Mutating a minibinder against a phage head-tail connector protein

The target is a phage head-tail connector protein from Thomasclavelia, or possibly one domain of it.

Target sequence: MTQGEMLKLLVPEITDDDISVLLELSKGVILNERYPFGEYPLNDLGETFIEDRYKEIQVQMCVEMYNRRGSEGEVQRNENGISRTYDTADISKALINRIIPKCEIL

Starting binder, 73 residues: SKSLKELIEEIIDQLIDNYPENKEQFEDMKELYIYVIEDSKEQAIIVAEKFKEKYPDNPFIKSMAENVLKHLQ

Predicted starting complex, target first:
Amino acid sequence: MTQGEMLKLLVPEITDDDISVLLELSKGVILNERYPFGEYPLNDLGETFIEDRYKEIQVQMCVEMYNRRGSEGEVQRNENGISRTYDTADISKALINRIIPKCEIL
Amino acid sequence: SKSLKELIEEIIDQLIDNYPENKEQFEDMKELYIYVIEDSKEQAIIVAEKFKEKYPDNPFIKSMAENVLKHLQ
């Protein structure tokens, strides 16, 4: 079952356009959390990819983003000028924390 | 109720805040994603092809643009 097929089962009203955008948006989030220094590994076709262990997290991230777009928002308010980046209104910290950043040696 | 467009804008702004050196590419990605969700197929194709030319050595952009183009077929 593809990730798009899983999303249609989990969110029956989702469109193919929404699936396409949410999968690419979540891929960008996951890759930048996984590789904070921007050195993305490539498959044999020279393409970036989501490691198998994060593909289910990607689907959950798409479901959270889709469902929270109309929900109550903020788990954390701005304090002392701290930005609301990745605030839990859009993507949960629980999902972000499951992405293990690849450490740079040295 | 937050629209999907507003969600895209917020997530892209968070990516820019986290990775400011990639600001221009994330702003370009935002434009493309908005065309796709607004069903502006012809403009989305034009923009996706332009982004492949603008970032010829960026495999993330290449992969993303080709996936979007495949979807729009």
């Amino acid at each position: 079952m593809t990730q798009g097929e899983m999303l249609k089962l989990l969110v029956p009203e989702i469109t193919d356009d929404d699936i396409s955008v949410l999968l690419e948006l979540s891929k960008g989030v996951i890759l930048n959390e996984r590789y904070p220094f921007g050195e993305y590994p490539l498959n044999d076709l020279g393409e970036t990819f989501i490691e198998d262990r994060y593909k289910e997290i990607q689907v959950q991230m798409c479901v959270e983003m889709y469902n929270r777009r109309g929900s109550e928002g903020e788990v954390q308010r701005n304090e002392n000028g701290i930005s609301r980046t990745y605030d839990t209104a859009d993507i949960s910290k629980a999902l972000i924390n499951r992405i293990i950043p690849k450490c740079e040696i040295l | 109720s937050k629209s999907l467009k507003e969600l895209i804008e917020e997530i892209i702004d968070q990516l820019i805040d986290n990775y400011p050196e990639n600001k221009e590419q994330f702003e370009d990605m935002k434009e493309l994603y908005i065309y796709v969700i607004e069903d502006s197929k012809e403009q989305a194709i034009i923009v996706a092809e332009k982004f492949k030319e603008k970032y010829p050595d960026n495999p993330f952009i290449k992969s993303m643009a080709e996936n979007v183009l495949k979807h729009l077929q």

The site is a helical face of the target with the nonpolar V21, L25 and V29, bordered by acidic residues such as D17 and E24 and by the loops carrying Y40, T48, R69 and D90. The binder meets it with helices 1, 2 and 4. All structures and binding changes here are computed, and none has been checked by experiment. Each trial mutates the template, meaning the best binder so far, and is compared with it.

Trial 1. Y19A and P59S alter two edges of the interface. Binder Y19, in a loop, rests on target N32 and hydrogen bonds to its backbone, while P59 in helix 4 lies against target L42 and T48. Predicted binding is weaker, and the pair is dropped. The variant has no reliable placement on the target. Losing either ring could cost contact, but the two effects cannot be separated.

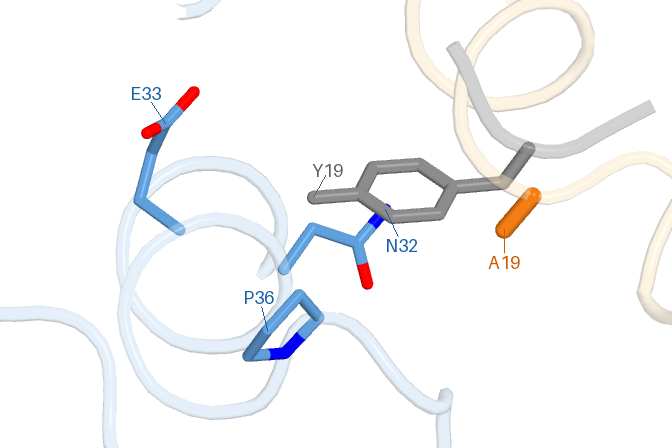
Y19A near target N32, E33 and P36, with the old side chain gray, the new one orange and target residues blue. Throughout, dashed lines are the polar contacts of just the one model drawn; only those that persist from model to model count as bonds in the text.

Trial 2. L4R in helix 1 comes with S63T in helix 4. Binder L4 touches target D18 and L22, and S63 hydrogen bonds to the backbone of target T48. Predicted binding is much weaker, so the template stays. The binding mode is uncertain. Arginine may sit poorly against nonpolar L22, or the extra methyl of threonine may crowd the T48 loop.

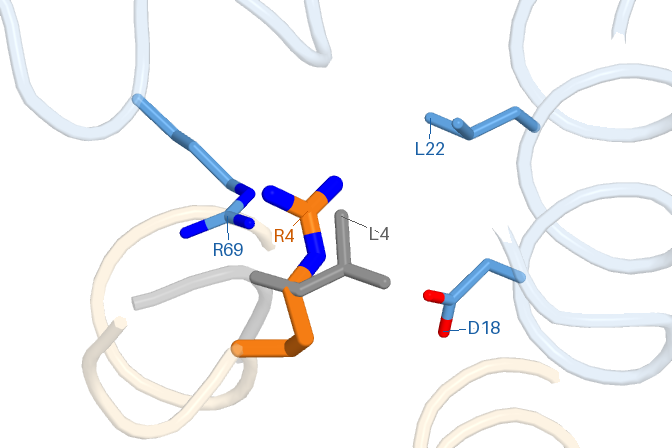
L4R overlaid on the template's pose, with target D18, L22 and R69.

Trial 3. L7E replaces a helix 1 leucine lying against target M65 and D90, and F26L changes a helix 2 residue that only grazes target N32. The pair gives much weaker predicted binding and is discarded. No dependable pose emerges. Repulsion between glutamate and D90 is plausible, though F26L could also disturb the binder's own packing.

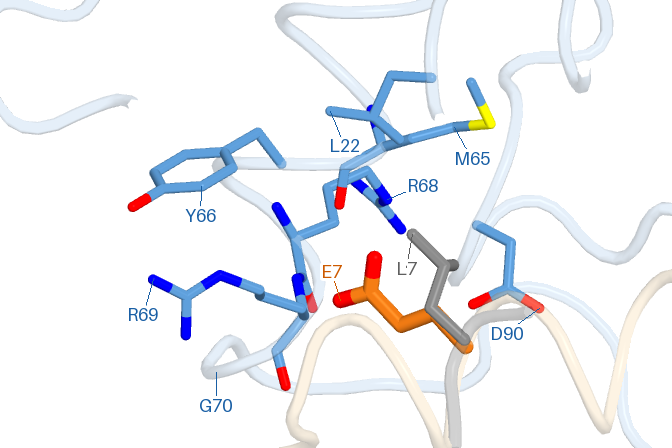
L7E overlaid on the template's pose, with target residues including M65, R69 and D90.

Trial 4. S3A changes a loop residue near the binder's N-terminus that just brushes target R69. Predicted binding is stronger, and S3A enters the template. The alanine now settles against R69, perhaps because its methyl suits the nonpolar stretch of the arginine side chain.

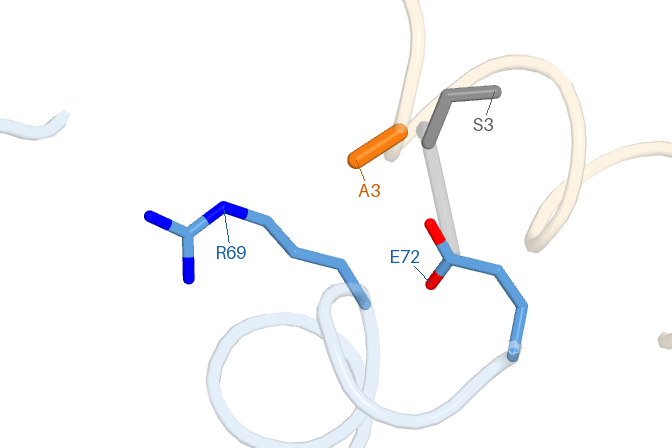
S3A with target R69 and E72.

Trial 5. L4Q and E10D both fall in helix 1, where L4 contacts target D18 and L22, and E10 sits near the like charge of target D90. The template is kept, as predicted binding is much weaker. The variant cannot be placed with confidence. Like trial 2, it makes position 4 polar, but aspartate also keeps the unfavorable charge and supports a helix less well than glutamate.

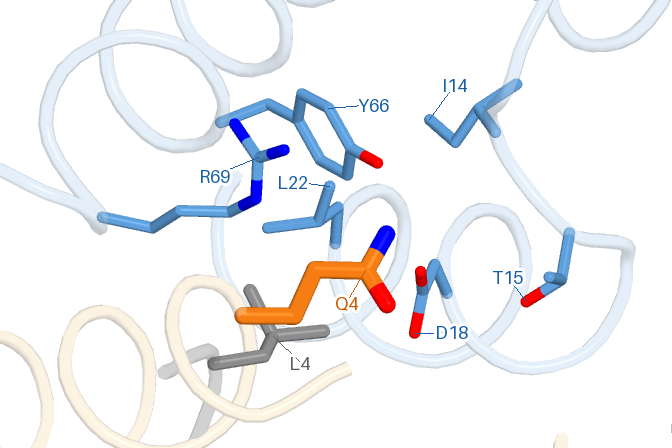
L4Q overlaid on the template's pose, with target residues including D18, L22 and R69.

Trial 6. E10Q removes the binder's charge beside target D90, and P59F replaces the proline resting on target L42. Much weaker predicted binding rules the pair out. With no trustworthy pose, the cause is open. Phenylalanine may be too bulky for the L42 loop, masking any relief from charge repulsion.

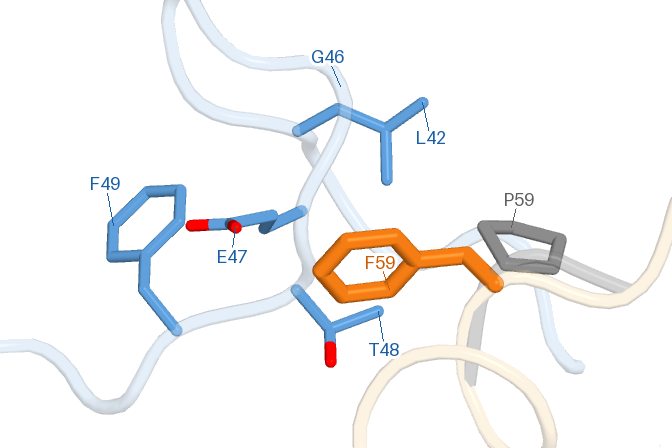
P59F overlaid on the template's pose, with target residues including L42, E47 and T48.

Trial 7. H71Y acts near the end of helix 4, where the histidine touches target D16, D17 and S20 and hydrogen bonds to D17. This single mutation makes predicted binding much weaker and is rejected. The complex is no longer well defined. The longer tyrosine probably cannot reproduce the fit and hydrogen bond of histidine in this acidic corner.

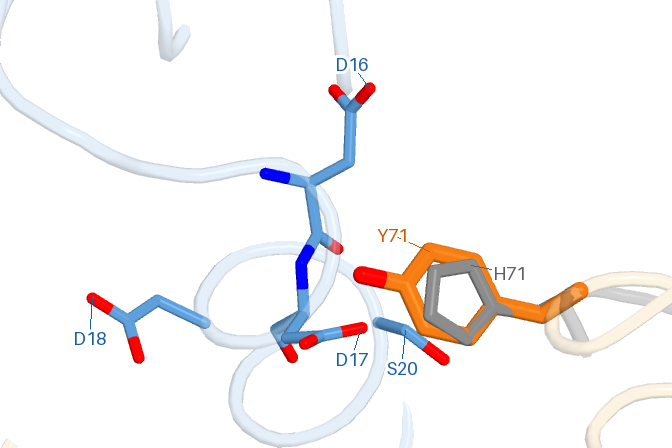
H71Y overlaid on the template's pose, with target D16, D17, D18 and S20.

Trial 8. F60R and N67S both alter helix 4. Binder F60 lies over target G28, L31 and Y40, and N67 touches and hydrogen bonds to target E24. Predicted binding comes out much weaker, and neither is kept. No convincing pose is found. Arginine would put a charge on a largely nonpolar patch, and serine may be too short to reach E24.

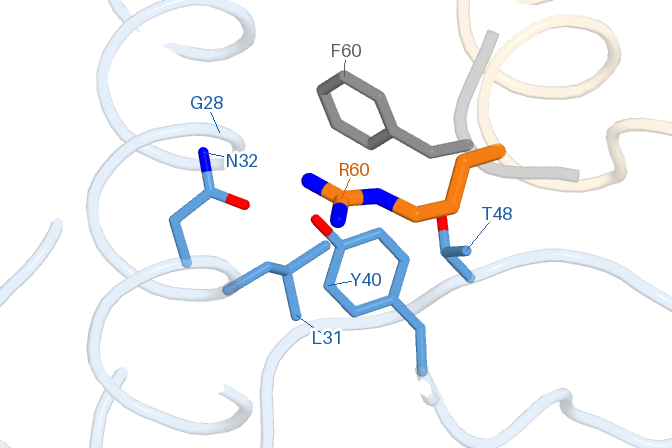
F60R overlaid on the template's pose, with target residues including G28, L31 and Y40.

Trial 9. A3Q replaces the alanine against target R69, and Q14L changes a helix 1 residue in faint contact with target T88 and A89. Together they give much weaker predicted binding, leaving the template unchanged. The variant's placement is unreliable, and these modest contacts do not explain so large a loss.

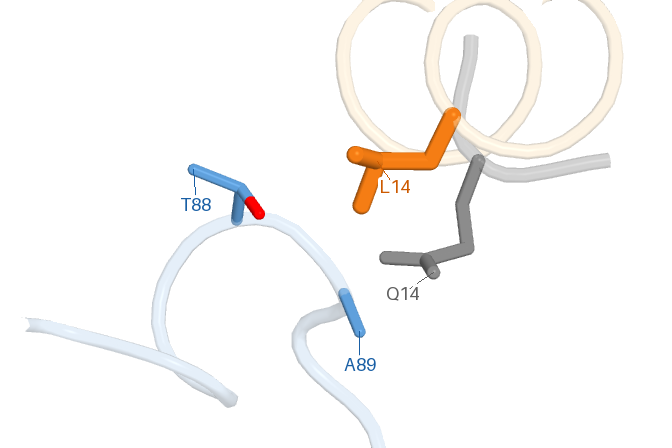
Q14L overlaid on the template's pose, with target T88 and A89.

Trial 10. Y33F removes the hydroxyl from a helix 2 ring that covers target V21, E24 and L25. Predicted binding is stronger, and Y33F joins the template. Phenylalanine keeps the same partners, while binder Y19 gains a hydrogen bond to target E33 and P59 touches target T48. The likely benefit is covering this patch without burying an unpaired hydroxyl.

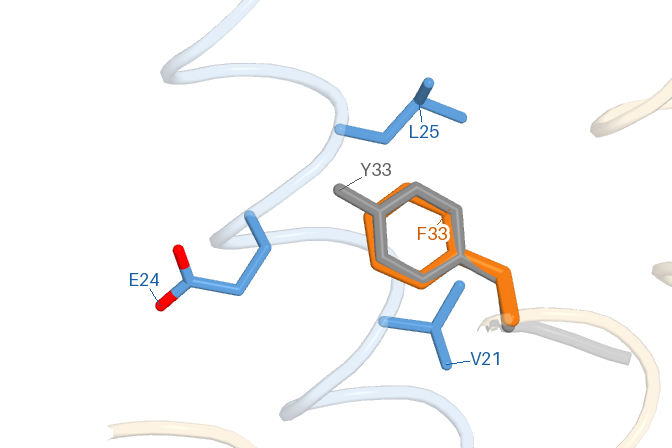
Y33F with target V21, E24 and L25.

Trial 11. V36I enlarges a helix 2 side chain that meets target D17 and V21. Predicted binding is about the same, so the template stands. Isoleucine reaches no new partner, and the hydrogen bond from binder Y19 to target E33 is lost. The extra carbon seems merely tolerated.

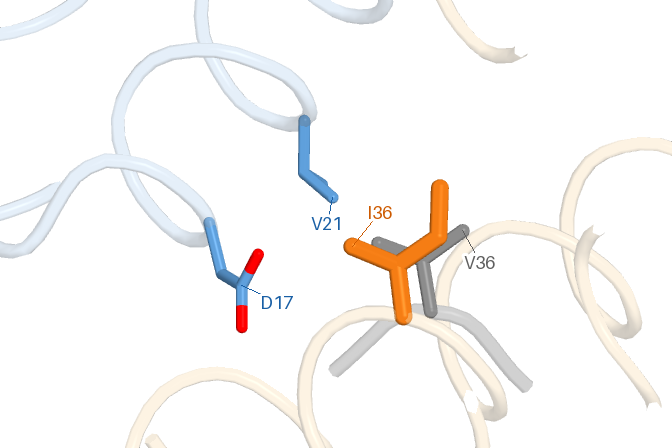
V36I with target D17 and V21.

Trial 12. F33V and F60Y change the binder rings that cover target V21, E24 and L25, and target K27, G28, L31 and Y40, respectively. The result is much weaker predicted binding, and both are set aside. Valine reaches only V21, and binder M29 now touches target L25. Tyrosine loses K27 but hydrogen bonds to the backbone of E24. Lost coverage at position 33 is a likely cause, although F60Y may contribute.

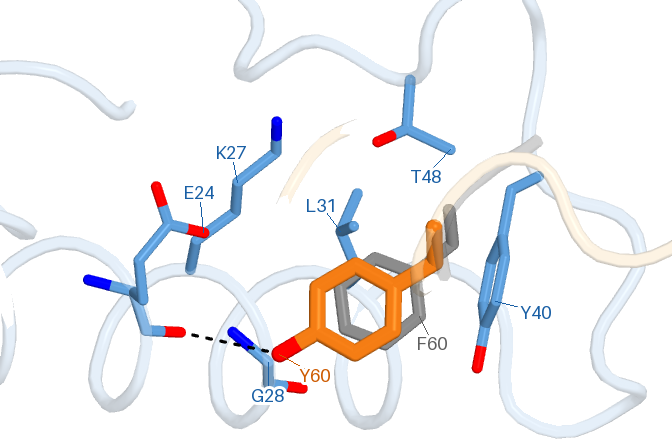
F60Y with target E24, K27, G28, L31, Y40 and T48.

Trial 13. V36I, at the contact with target D17 and V21, is paired with S63D, whose serine now only skims target K27 and T48. Predicted binding is stronger, and both pass into the template. Binder I36 keeps its partners, while D63 lies against target E47 and hydrogen bonds to both the backbone and side chain of T48. Since V36I alone made no difference, these bonds probably supply the gain, despite the nearby charge of E47.

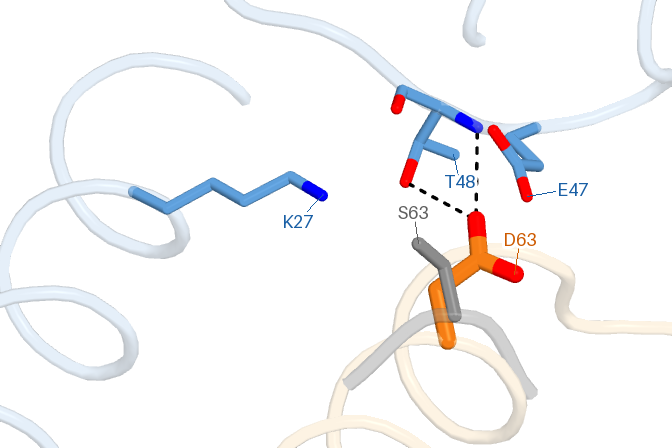
S63D with target K27, E47 and T48.

Trial 14. D63Q lengthens and neutralizes the side chain that touches target E47 and bonds to T48. Weaker predicted binding keeps aspartate in place. Glutamine still meets E47 but loses the T48 hydrogen bonds, and binder L4 slips off target R69. A short acceptor that fits T48 appears to matter more than avoiding like charge.

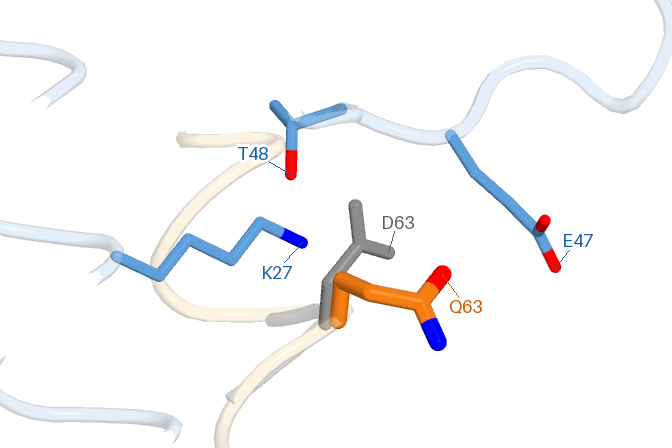
D63Q with target K27, E47 and T48.

Trial 15. L7K replaces the leucine on target M65, and F51M changes a helix 3 residue with no lasting target contact. Predicted binding is essentially unchanged, and neither is adopted. Lysine retains M65, forms a salt bridge with target D90 and hydrogen bonds to the backbone of target A89. Binder M51 still makes no steady contact, and N67 loses its packing against target E24, so gains and losses may cancel.

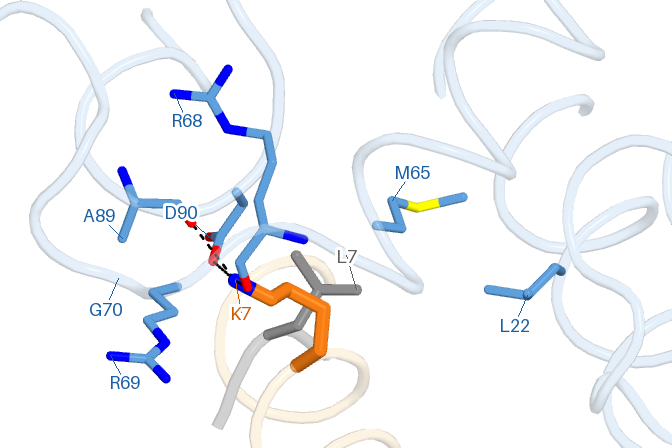
L7K with target residues including M65, A89 and D90.

Trial 16. L7K alone replaces the same leucine against target M65. Predicted binding stays level, and the template is retained. Lysine touches target M65, R68 and D90 and again forms the D90 salt bridge. That pairing may only repay the cost of drawing charged groups out of water.

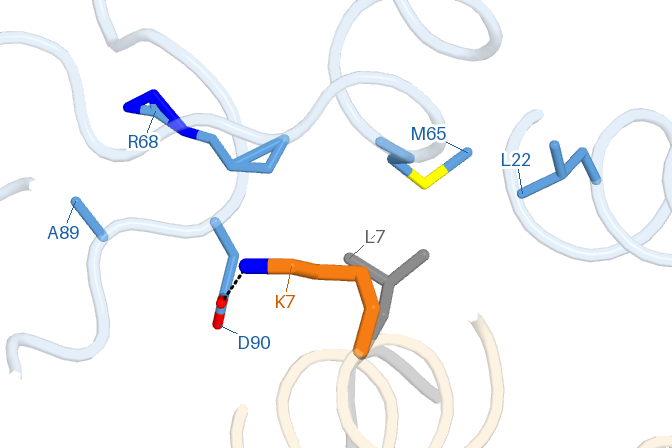
L7K with target L22, M65, R68, A89 and D90.

Trial 17. V68Y puts a large ring in helix 4, where valine makes only slight contact with target S20 and E24. Predicted binding is much weaker, and valine stays. Tyrosine presses on both residues and hydrogen bonds to S20, and binder E10 meets target E72. However, binder N67 loses its hydrogen bond and packing with target E24, and L4 leaves target R69. The ring seems to displace better contacts than it makes.

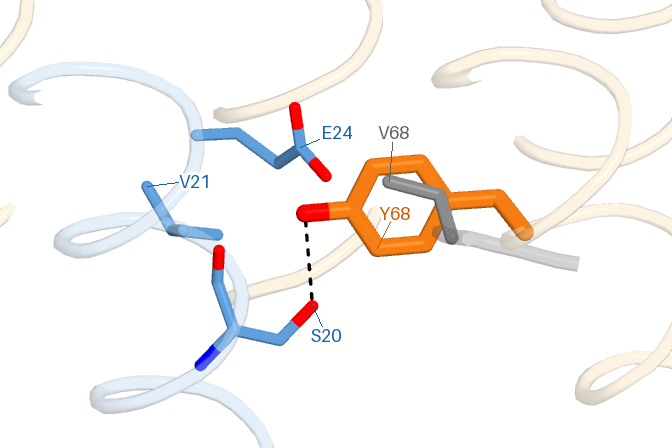
V68Y with target S20, V21 and E24.

Trial 18. A3S restores serine where alanine rests on target R69, and L7K again replaces the leucine on target M65. Predicted binding is stronger, and the pair becomes part of the template. Binder S3 only brushes R69, while K7 contacts target M65, A89 and D90 and bonds to the A89 backbone, without a salt bridge. Binder I8 gains target L25, L4 loses target L22, and S1 loses a backbone hydrogen bond to target D18. L7K alone was neutral and alanine was earlier preferred at position 3, so the benefit seems to depend on context. The contacts do not clearly explain it.

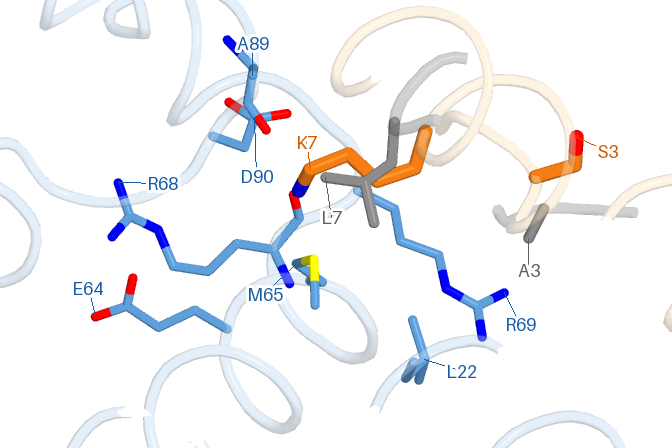
L7K and A3S with target residues including M65, R69, A89 and D90.

The best design is that of trial 18, which differs from the start by L7K, Y33F, V36I and S63D. Its predicted binding is much stronger than the starting binder's, and its interface is modelled with confidence.

Final sequence: SKSLKEKIEEIIDQLIDNYPENKEQFEDMKELFIYIIEDSKEQAIIVAEKFKEKYPDNPFIKDMAENVLKHLQ

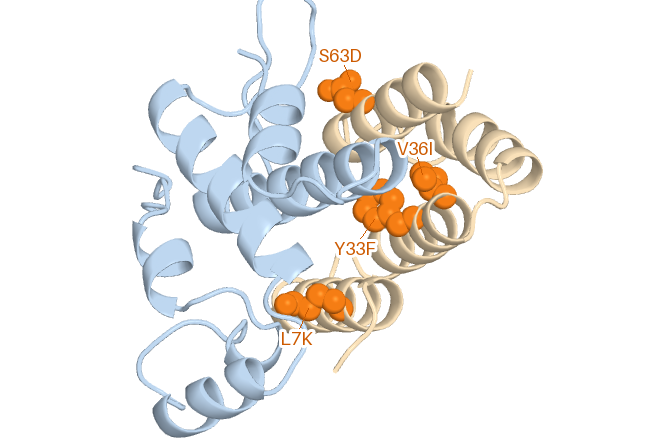
The whole final complex, with the target pale blue, the binder pale orange and side chains that differ from the start as orange spheres.

Against this target, the predictions favor a nonpolar center with closely fitted polar contacts around it. Binder I8, I11, I12, L15, F33 and I37 cover target V21, L25 and V29, with phenylalanine preferred to tyrosine at position 33 and valine or isoleucine accepted at 36. Binder F60 covers target G28, L31 and Y40. At the rim, the favored design has aspartate at 63 for target T48, histidine at 71 for target D17, asparagine at 67 for target E24 and tyrosine at 19 for target N32 and E33. Lysine at 7 suits the target's A89 and D90, though it gains only alongside serine at 3.

The predictions argue most directly against tyrosine at binder positions 68 and 71 and glutamine at 63. Less certainly, because they were tried only in pairs, they discourage polar residues at 4 and 60, an acid at 7, a small side chain at 19 or 33, and replacing P59.